# Shaping a minibinder against peptidyl-tRNA hydrolase

A histidine stands out in the middle of this site on peptidyl-tRNA hydrolase from Aquisphaera giovannonii. It sits on a mostly nonpolar helix, with charged side chains nearby, and the binder facing it is an 84-residue protein with three helices. All structures and binding outcomes here come from a structure prediction model, and none has been measured in an assay.

Target sequence: MKMYILVRESVPLGFAVLASAHASLAAYLKFRDAPEVAEWLSGPFSKVVCRVSDEEFERARAVEDHVVLTESALGGQEVAMAFRPREEWPKSFKFLKLYR

Starting binder: MIDFDFDDDSDEQLKAFAEALAKLLKNGGSVAEAAAIAERLLLRLIEKSGASSVEELEDIIQKYKSKMAAALNKALRRSAAEQS

Modelled complex:
């Protein structure tokens, strides 16, 4: 079981790291009543962090059960999106580029 | 593994966190790996705070996230400046 976190490719590296950490926690807080989240917390906290284009970011907004994070230091821009941990993902997520 | 004492909210702890993560990223570590470390520290801060409302938890996360991001960005800029 894993959580997907999408970070807009334009976000500088240091902000991408902390946006990913914050997005993970924000998704936890929002979805903490889901039984999958309790299971996820008991395990290794598996996460998939992806570097996404603006187009990919906007398309991912249609996937259910997510949070969007903004960064005040970047003018309030939306920088990251995190999704409720689950086993099943849309096929489009399989093509997202892993953040290296 | 990196284990930071969150209850000691000192500049030394933030600096150590930032330098460790900047070094990890410089040595080829992934953003996912760095983010997992940052998240673990934030989770310990939440746990020790005793916060009980979503608003309290978000305030705590935002406060520490901003401090951690500033420290990490500074450490990363220093690494980049070592070029040439």
């Amino acid at each position: 079981m894993k959580m997907y976190i999408l970070v807009r490719e334009s976000v500088p590296l240091g902000f991408a790291v902390l946006a990913s950490a914050h997005a993970s926690l924000a998704a936890y807080l929002k979805f903490r009543d889901a039984p999958e989240v309790a299971e996820w917390l008991s395990g290794p906290f598996s996460k998939v962090v992806c570097r996404v284009s603006d187009e990919e970011f906007e398309r991912a907004r249609a996937v259910e059960d997510h949070v969007v994070l903004t960064e005040s230091a970047l003018g309030g821009q939306e920088v990251a999106m995190a999704f409720r941990p689950r086993e099943e993902w849309p096929k489009s997520f399989k093509f997202l580029k892993l953040y290296r | 593994m990196i284990d930071f004492d969150f209850d000691d909210d000192s500049d030394e702890q933030l600096k150590a966190f930032a330098e460790a993560l900047a070094k990890l990223l410089k040595n080829g570590g992934s953003v996912a790996e760095a983010a997992a470390i940052a998240e673990r520290l934030l989770l310990r801060l939440i746990e020790k705070s005793g916060a009980s409302s979503v608003e309290e938890l978000e305030d705590i996360i935002q406060k520490y996230k901003s401090k951690m991001a500033a420290a990490l960005n500074k450490a990363l800029r220093r690494s980049a400046a070592e070029q040439s």

Each mutant carries a pair of binder mutations and is compared with the template, meaning the best design so far.

## The middle of the target helix

The first mutant combines A35L and E39Q in helix 2. Binder A35 rests against target S20, while E39 touches target A21 and L25, hydrogen-bonds to S24 and forms a salt bridge with K47. Predicted binding is weaker, so the starting design remains the template. Binder L35 now reaches target K47 too, and Q39 hydrogen-bonds to target S24 and K47. A neutral amide cannot form the salt bridge, which may explain the loss, though the bulkier leucine could contribute.

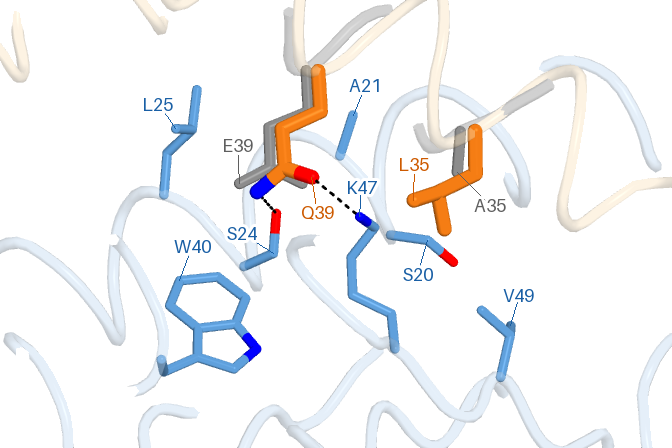
Binder E39Q and A35L near target S20, S24 and K47, with old side chains gray, new ones orange and target residues blue. Here and below, any dashes link polar atoms that lie close in one sampled model; the text counts only contacts that most of the models share.

Next come A20K, at a helix 1 position with no steady target contact, and L43I, where the helix 2 leucine lies against target L25. The prediction hardly moves, and neither is kept. Binder K20 finds no lasting partner and I43 still meets target L25, so that contact seems to accept either shape.

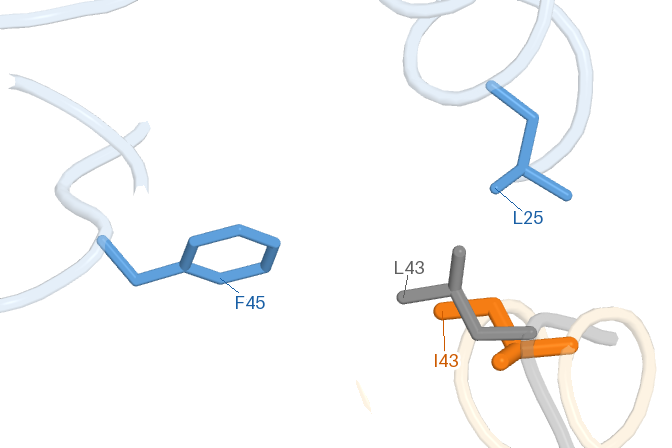
Binder L43I beside target L25 and F45.

## Around target H22 and E71

E58Y and K65R both fall in helix 3. Binder E58 hydrogen-bonds to target H22, and K65 lies across target L18 and H22 while pairing with the charge of E71. This mutant comes out behind in the prediction. Binder Y58 trades the hydrogen bond for contact with target A26. R65 keeps the lysine's partners and adds hydrogen bonds to target H22 and the T70 backbone. Those bonds may not repay the cost of fitting larger side chains here.

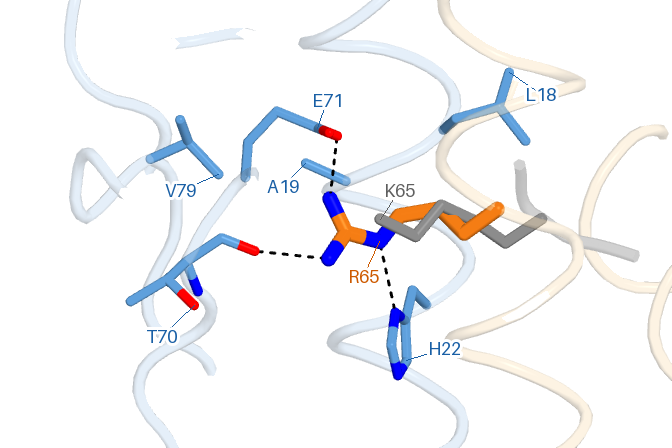
Binder K65R among target L18, H22, T70 and E71.

K65Q changes the same lysine, alongside L42I at a helix 2 leucine that touches target L25. The modelled interaction gets weaker. Binder I42 keeps its contact, and Q65 still lies on target L18 and H22, hydrogen-bonding to H22 and E71. Perhaps a long polar side chain is costly here without a salt bridge, or the branched isoleucine fits less well.

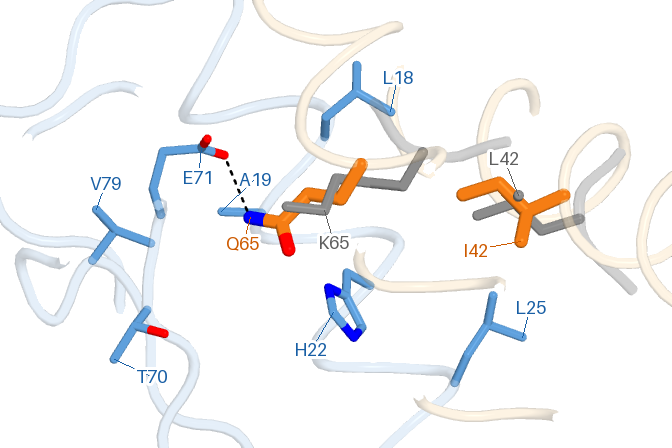
Binder K65Q and L42I with target L18, H22, L25 and E71.

K65A cuts that lysine back to a methyl group, and A70I enlarges a helix 3 alanine with no steady target contact. The pair is predicted to boost binding and becomes the template. Binder I70 reaches target F15 and A73, while A65 touches only target H22. Binder L42 gains target A21 and Q62 gains target H22, although the salt bridge to target E71 and binder E58's hydrogen bond both go. The new nonpolar patch and a closer fit around the histidine plausibly outweigh those losses, but neither mutation can claim the credit alone.

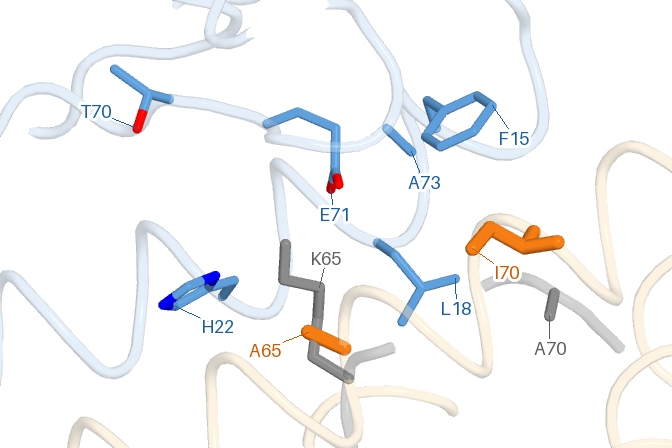
Binder K65A and A70I with target F15, L18, H22, E71 and A73.

## The nonpolar stripe from target L13 to L29

G28E alters a binder loop glycine that only grazes target R100, and L42V shortens the leucine now spanning target A21 and L25. The result is expected to be a weaker binder. Binder E28 gains no salt bridge with the arginine, and V42 no longer reaches target A21. Lost packing is a likely cause, though the loop may also need glycine's flexibility.

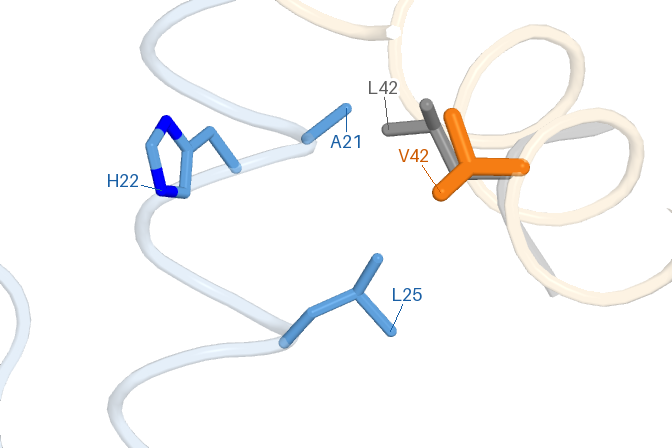
Binder L42V facing target A21, H22 and L25.

L25M replaces the binder's helix 1 leucine on target L13, while A65L enlarges the alanine on target H22. Together they are predicted to diminish binding. Binder M25 adds target V17 and L65 adds target L18, and other contacts appear, but binder A38 loses target L18. A larger residue at 65 may shift the way the helices sit, so added contacts need not mean a better fit.

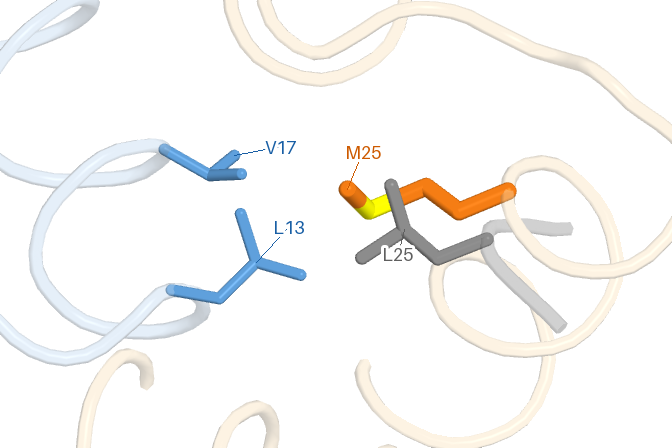
Binder L25M next to target L13 and V17.

At opposite ends of helix 3, L57K and L76A replace leucines that touch target L29 and L13, respectively. Predicted binding is about the same, and the template stays. Binder K57 still leans on target L29, presumably through its hydrocarbon stem, while A76 has no steady contact. These outer positions appear forgiving.

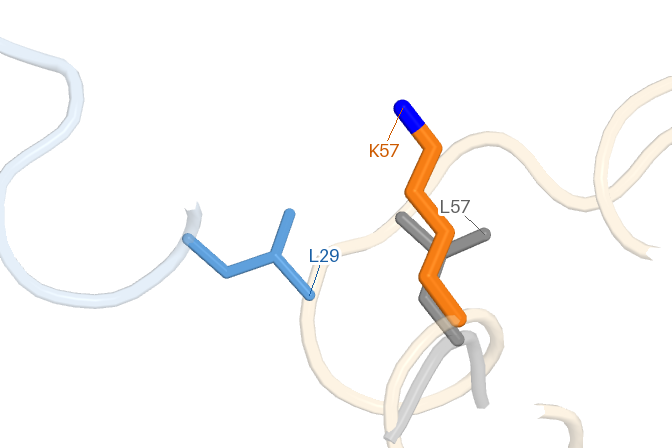
Binder L57K beside target L29.

## Where helix 3 meets target G14 to L18

A69W and N73W put tryptophans on successive turns of helix 3, where A69 touches target F15 and L18 and N73 touches target F15. The mutant comes out far behind in the prediction, and the model cannot place it on the target with confidence. There are no reliable new contacts to read, but two large rings probably overfill this closely packed spot.

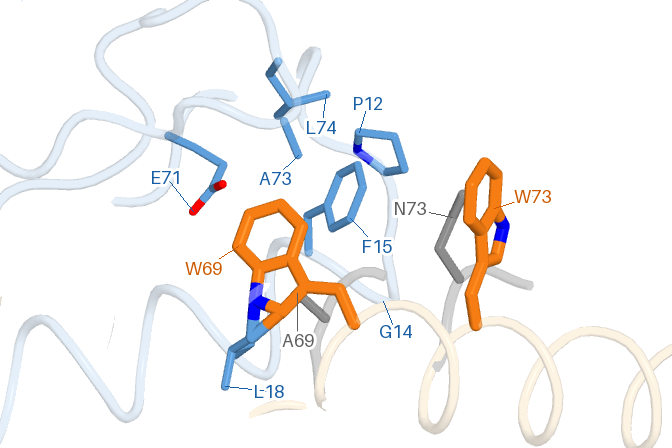
Binder A69W and N73W near target G14, F15 and L18.

M68Q and L72D make the same helix more polar. In the template, M68 covers target L18 and L72 sits over target G14 and V17. Predicted binding is much weaker, with no trustworthy bound arrangement. Glycine and valine offer nothing to balance a buried charge, so the aspartate is a reasonable suspect, although the glutamine may add to the damage.

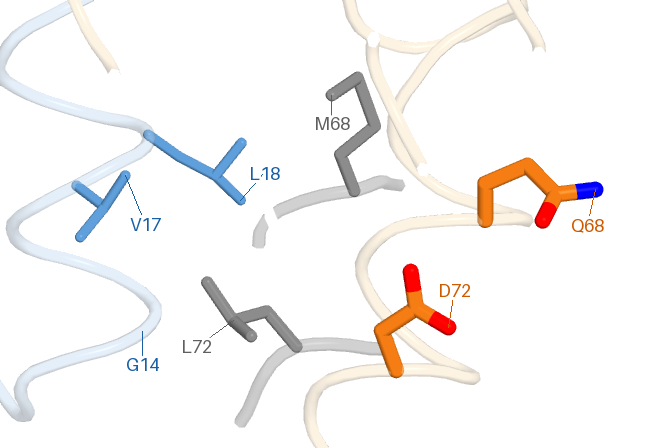
Binder L72D and M68Q with target G14, V17 and L18.

L72E puts a longer acid at that position, paired with L42N at the helix 2 leucine on target A21 and L25. The modelled interaction gets far weaker, and the binder's placement is again uncertain. Both acids at 72 fit the idea that it needs a nonpolar side chain, but each comes with a second nonpolar-to-polar swap.

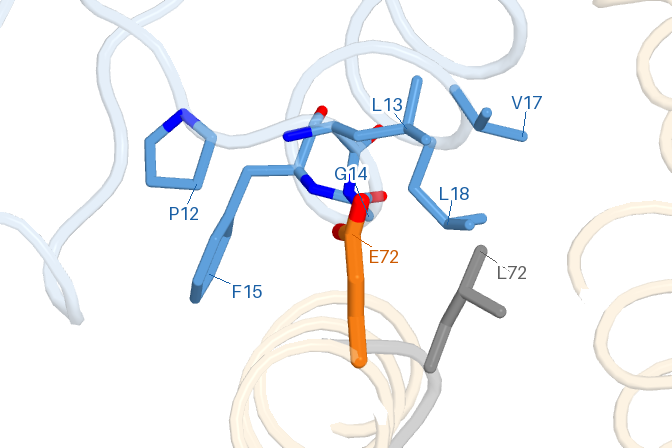
Binder L72E, laid onto the earlier design's pose, near target G14, V17 and L18.

Q62R changes the helix 3 glutamine on target H22, and A69G removes the methyl against target F15 and L18. The mutant comes out level in the prediction and is not carried forward. Binder R62 keeps the histidine contact, while G69 only brushes target G14, F15 and L18. Position 69 apparently tolerates getting smaller.

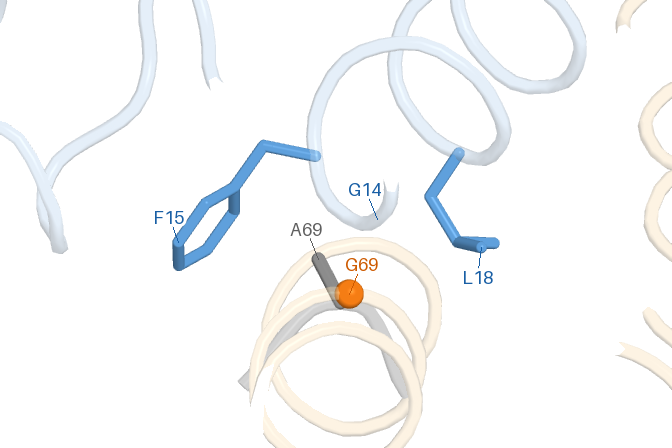
Binder A69G opposite target G14, F15 and L18.

## Helix 2 and its neighbours

L25P replaces the binder leucine on target L13, and E39V replaces the glutamate bonded to target S24 and K47. This is expected to be a weaker binder. Binder P25 scarcely reaches target L13, and V39 keeps target A21 and L25 but loses both polar bonds. As with E39Q, the missing charge may matter, and proline could also distort helix 1.

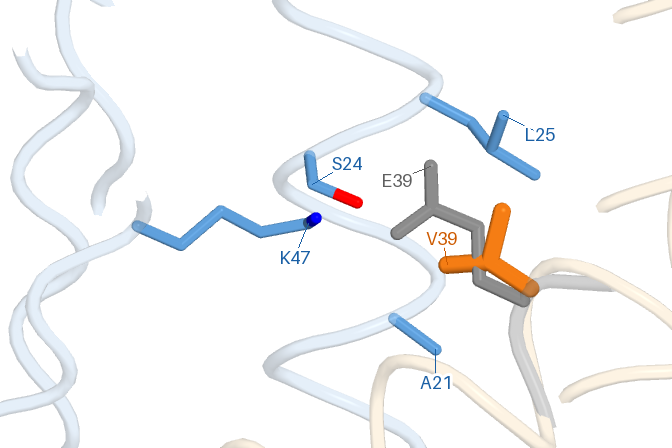
Binder E39V with target A21, S24, L25 and K47.

A38P in helix 2 and M68N in helix 3 change two residues that both touch target L18. The pair is predicted to diminish binding. Both replacements keep that contact, and binder P38 picks up target A21 as binder L42 loses it. The contacts explain little here. A proline within a helix, or an amide against a leucine, could each be costly.

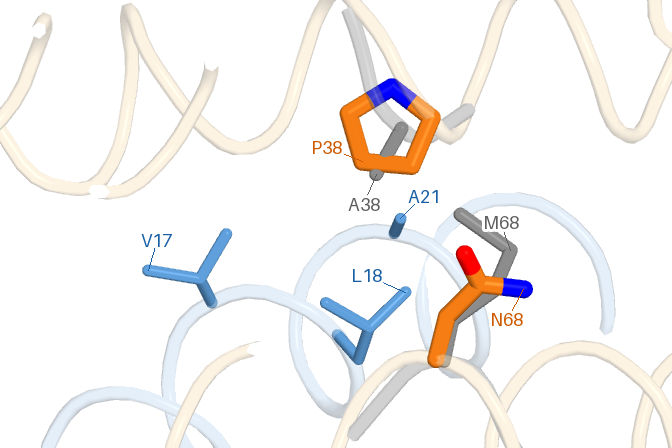
Binder A38P and M68N around target V17, L18 and A21.

## Helix 3 and the rim of the site

S66T and N73Q each add a carbon to a helix 3 side chain. Binder S66 hydrogen-bonds to target E71, and N73 touches target F15. Predicted binding is stronger, and both mutations join K65A and A70I in the template. Binder T66 keeps the hydrogen bond and also nestles against target E71. Q73 spreads over target P12, G14 and F15 and hydrogen-bonds to the G14 backbone. Either or both may help, since each extends a contact while keeping its polar group.

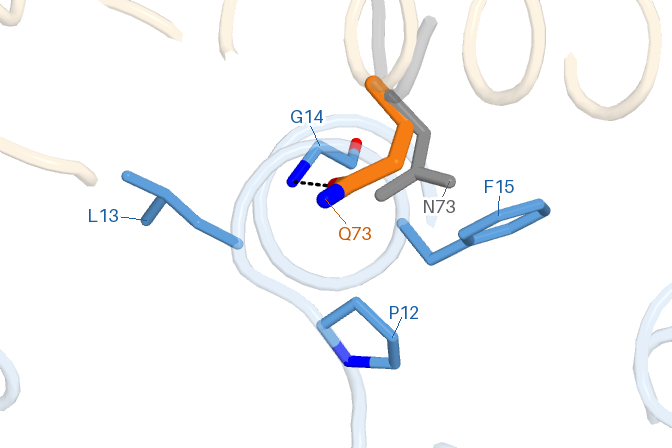
Binder N73Q beside target P12, L13, G14 and F15.

L21G removes a helix 1 side chain that just skims target V17, and A65F puts a ring where alanine meets target H22. The modelled interaction gets weaker. Binder G21 has no steady contact, and F65 touches target L18, A21 and H22. Meanwhile binder A38 loses target L18, and binder E39 and L42 lose target L25. The ring may wedge helix 2 away, and glycine may destabilize helix 1.

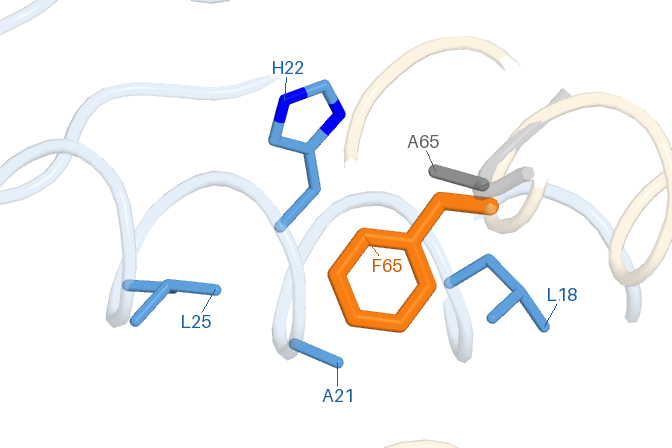
Binder A65F among target L18, A21, H22 and L25.

L25I reshapes the binder leucine on target L13, while V54D changes a helix 3 valine in slight contact with target R32. Predicted binding is essentially unchanged, so the template stands. Binder D54 forms a salt bridge with target R32, but I25 only grazes target L13 and V17. The effects may cancel, or both may be small.

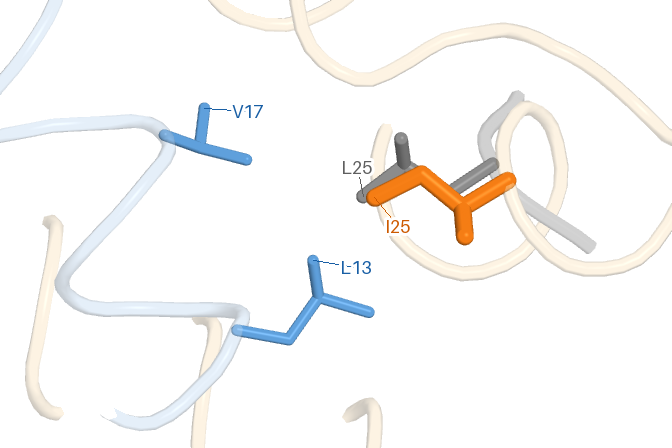
Binder L25I near target L13 and V17.

D59A removes a helix 3 charge with no steady target partner, and A69G again takes away the methyl on target F15 and L18. The modelled interaction holds steady, and neither is kept. Binder A59 makes no lasting contact and G69 only light ones, which again suggests that the methyl is dispensable.

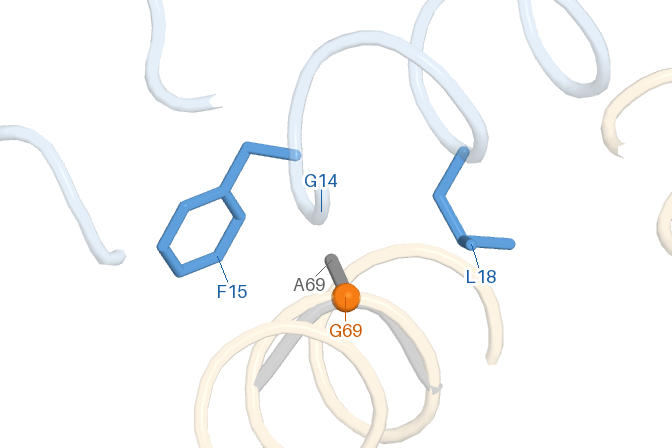
Binder A69G with target G14, F15 and L18.

## What the site asks of a binder

The best design carries K65A, S66T, A70I and N73Q. It comes out ahead of the starting binder in the prediction, with a confidently modelled interface.

Final binder: MIDFDFDDDSDEQLKAFAEALAKLLKNGGSVAEAAAIAERLLLRLIEKSGASSVEELEDIIQKYATKMAIALQKALRRSAAEQS

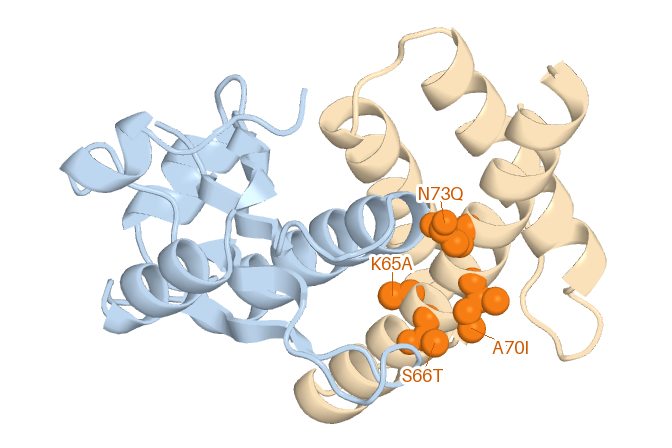
The whole final complex, with the target pale blue, the binder pale orange and side chains that differ from the start as orange spheres.

The predictions favor a nonpolar face along the target helix: binder L42 on target A21 and L25, binder M68 on target L18, and binder L72 on target G14 and V17. Binder V31, A34 and I61 also line this face but are untested. Where the helices approach closely, small residues fare best, with alanine at binder position 65 and alanine or glycine at 69. Next door, the favored design extends an isoleucine from 70 to target F15 and A73.

Around that core, the predictions favor polar groups with definite partners: binder E39 with target S24 and K47, binder T66 with target E71, and binder Q73 with the backbone of target G14. Binder positions 43, 57, 62 and 76 accept the substitutions tried.

Because mutations come in pairs, these assignments remain inferences. The largest predicted losses come with tryptophans at binder positions 69 and 73, or an acid at 72 alongside another polar swap in the core. The predictions also argue against bulk at 65, losing the charge at 39, shortening the leucine at 42 and placing proline in the helices.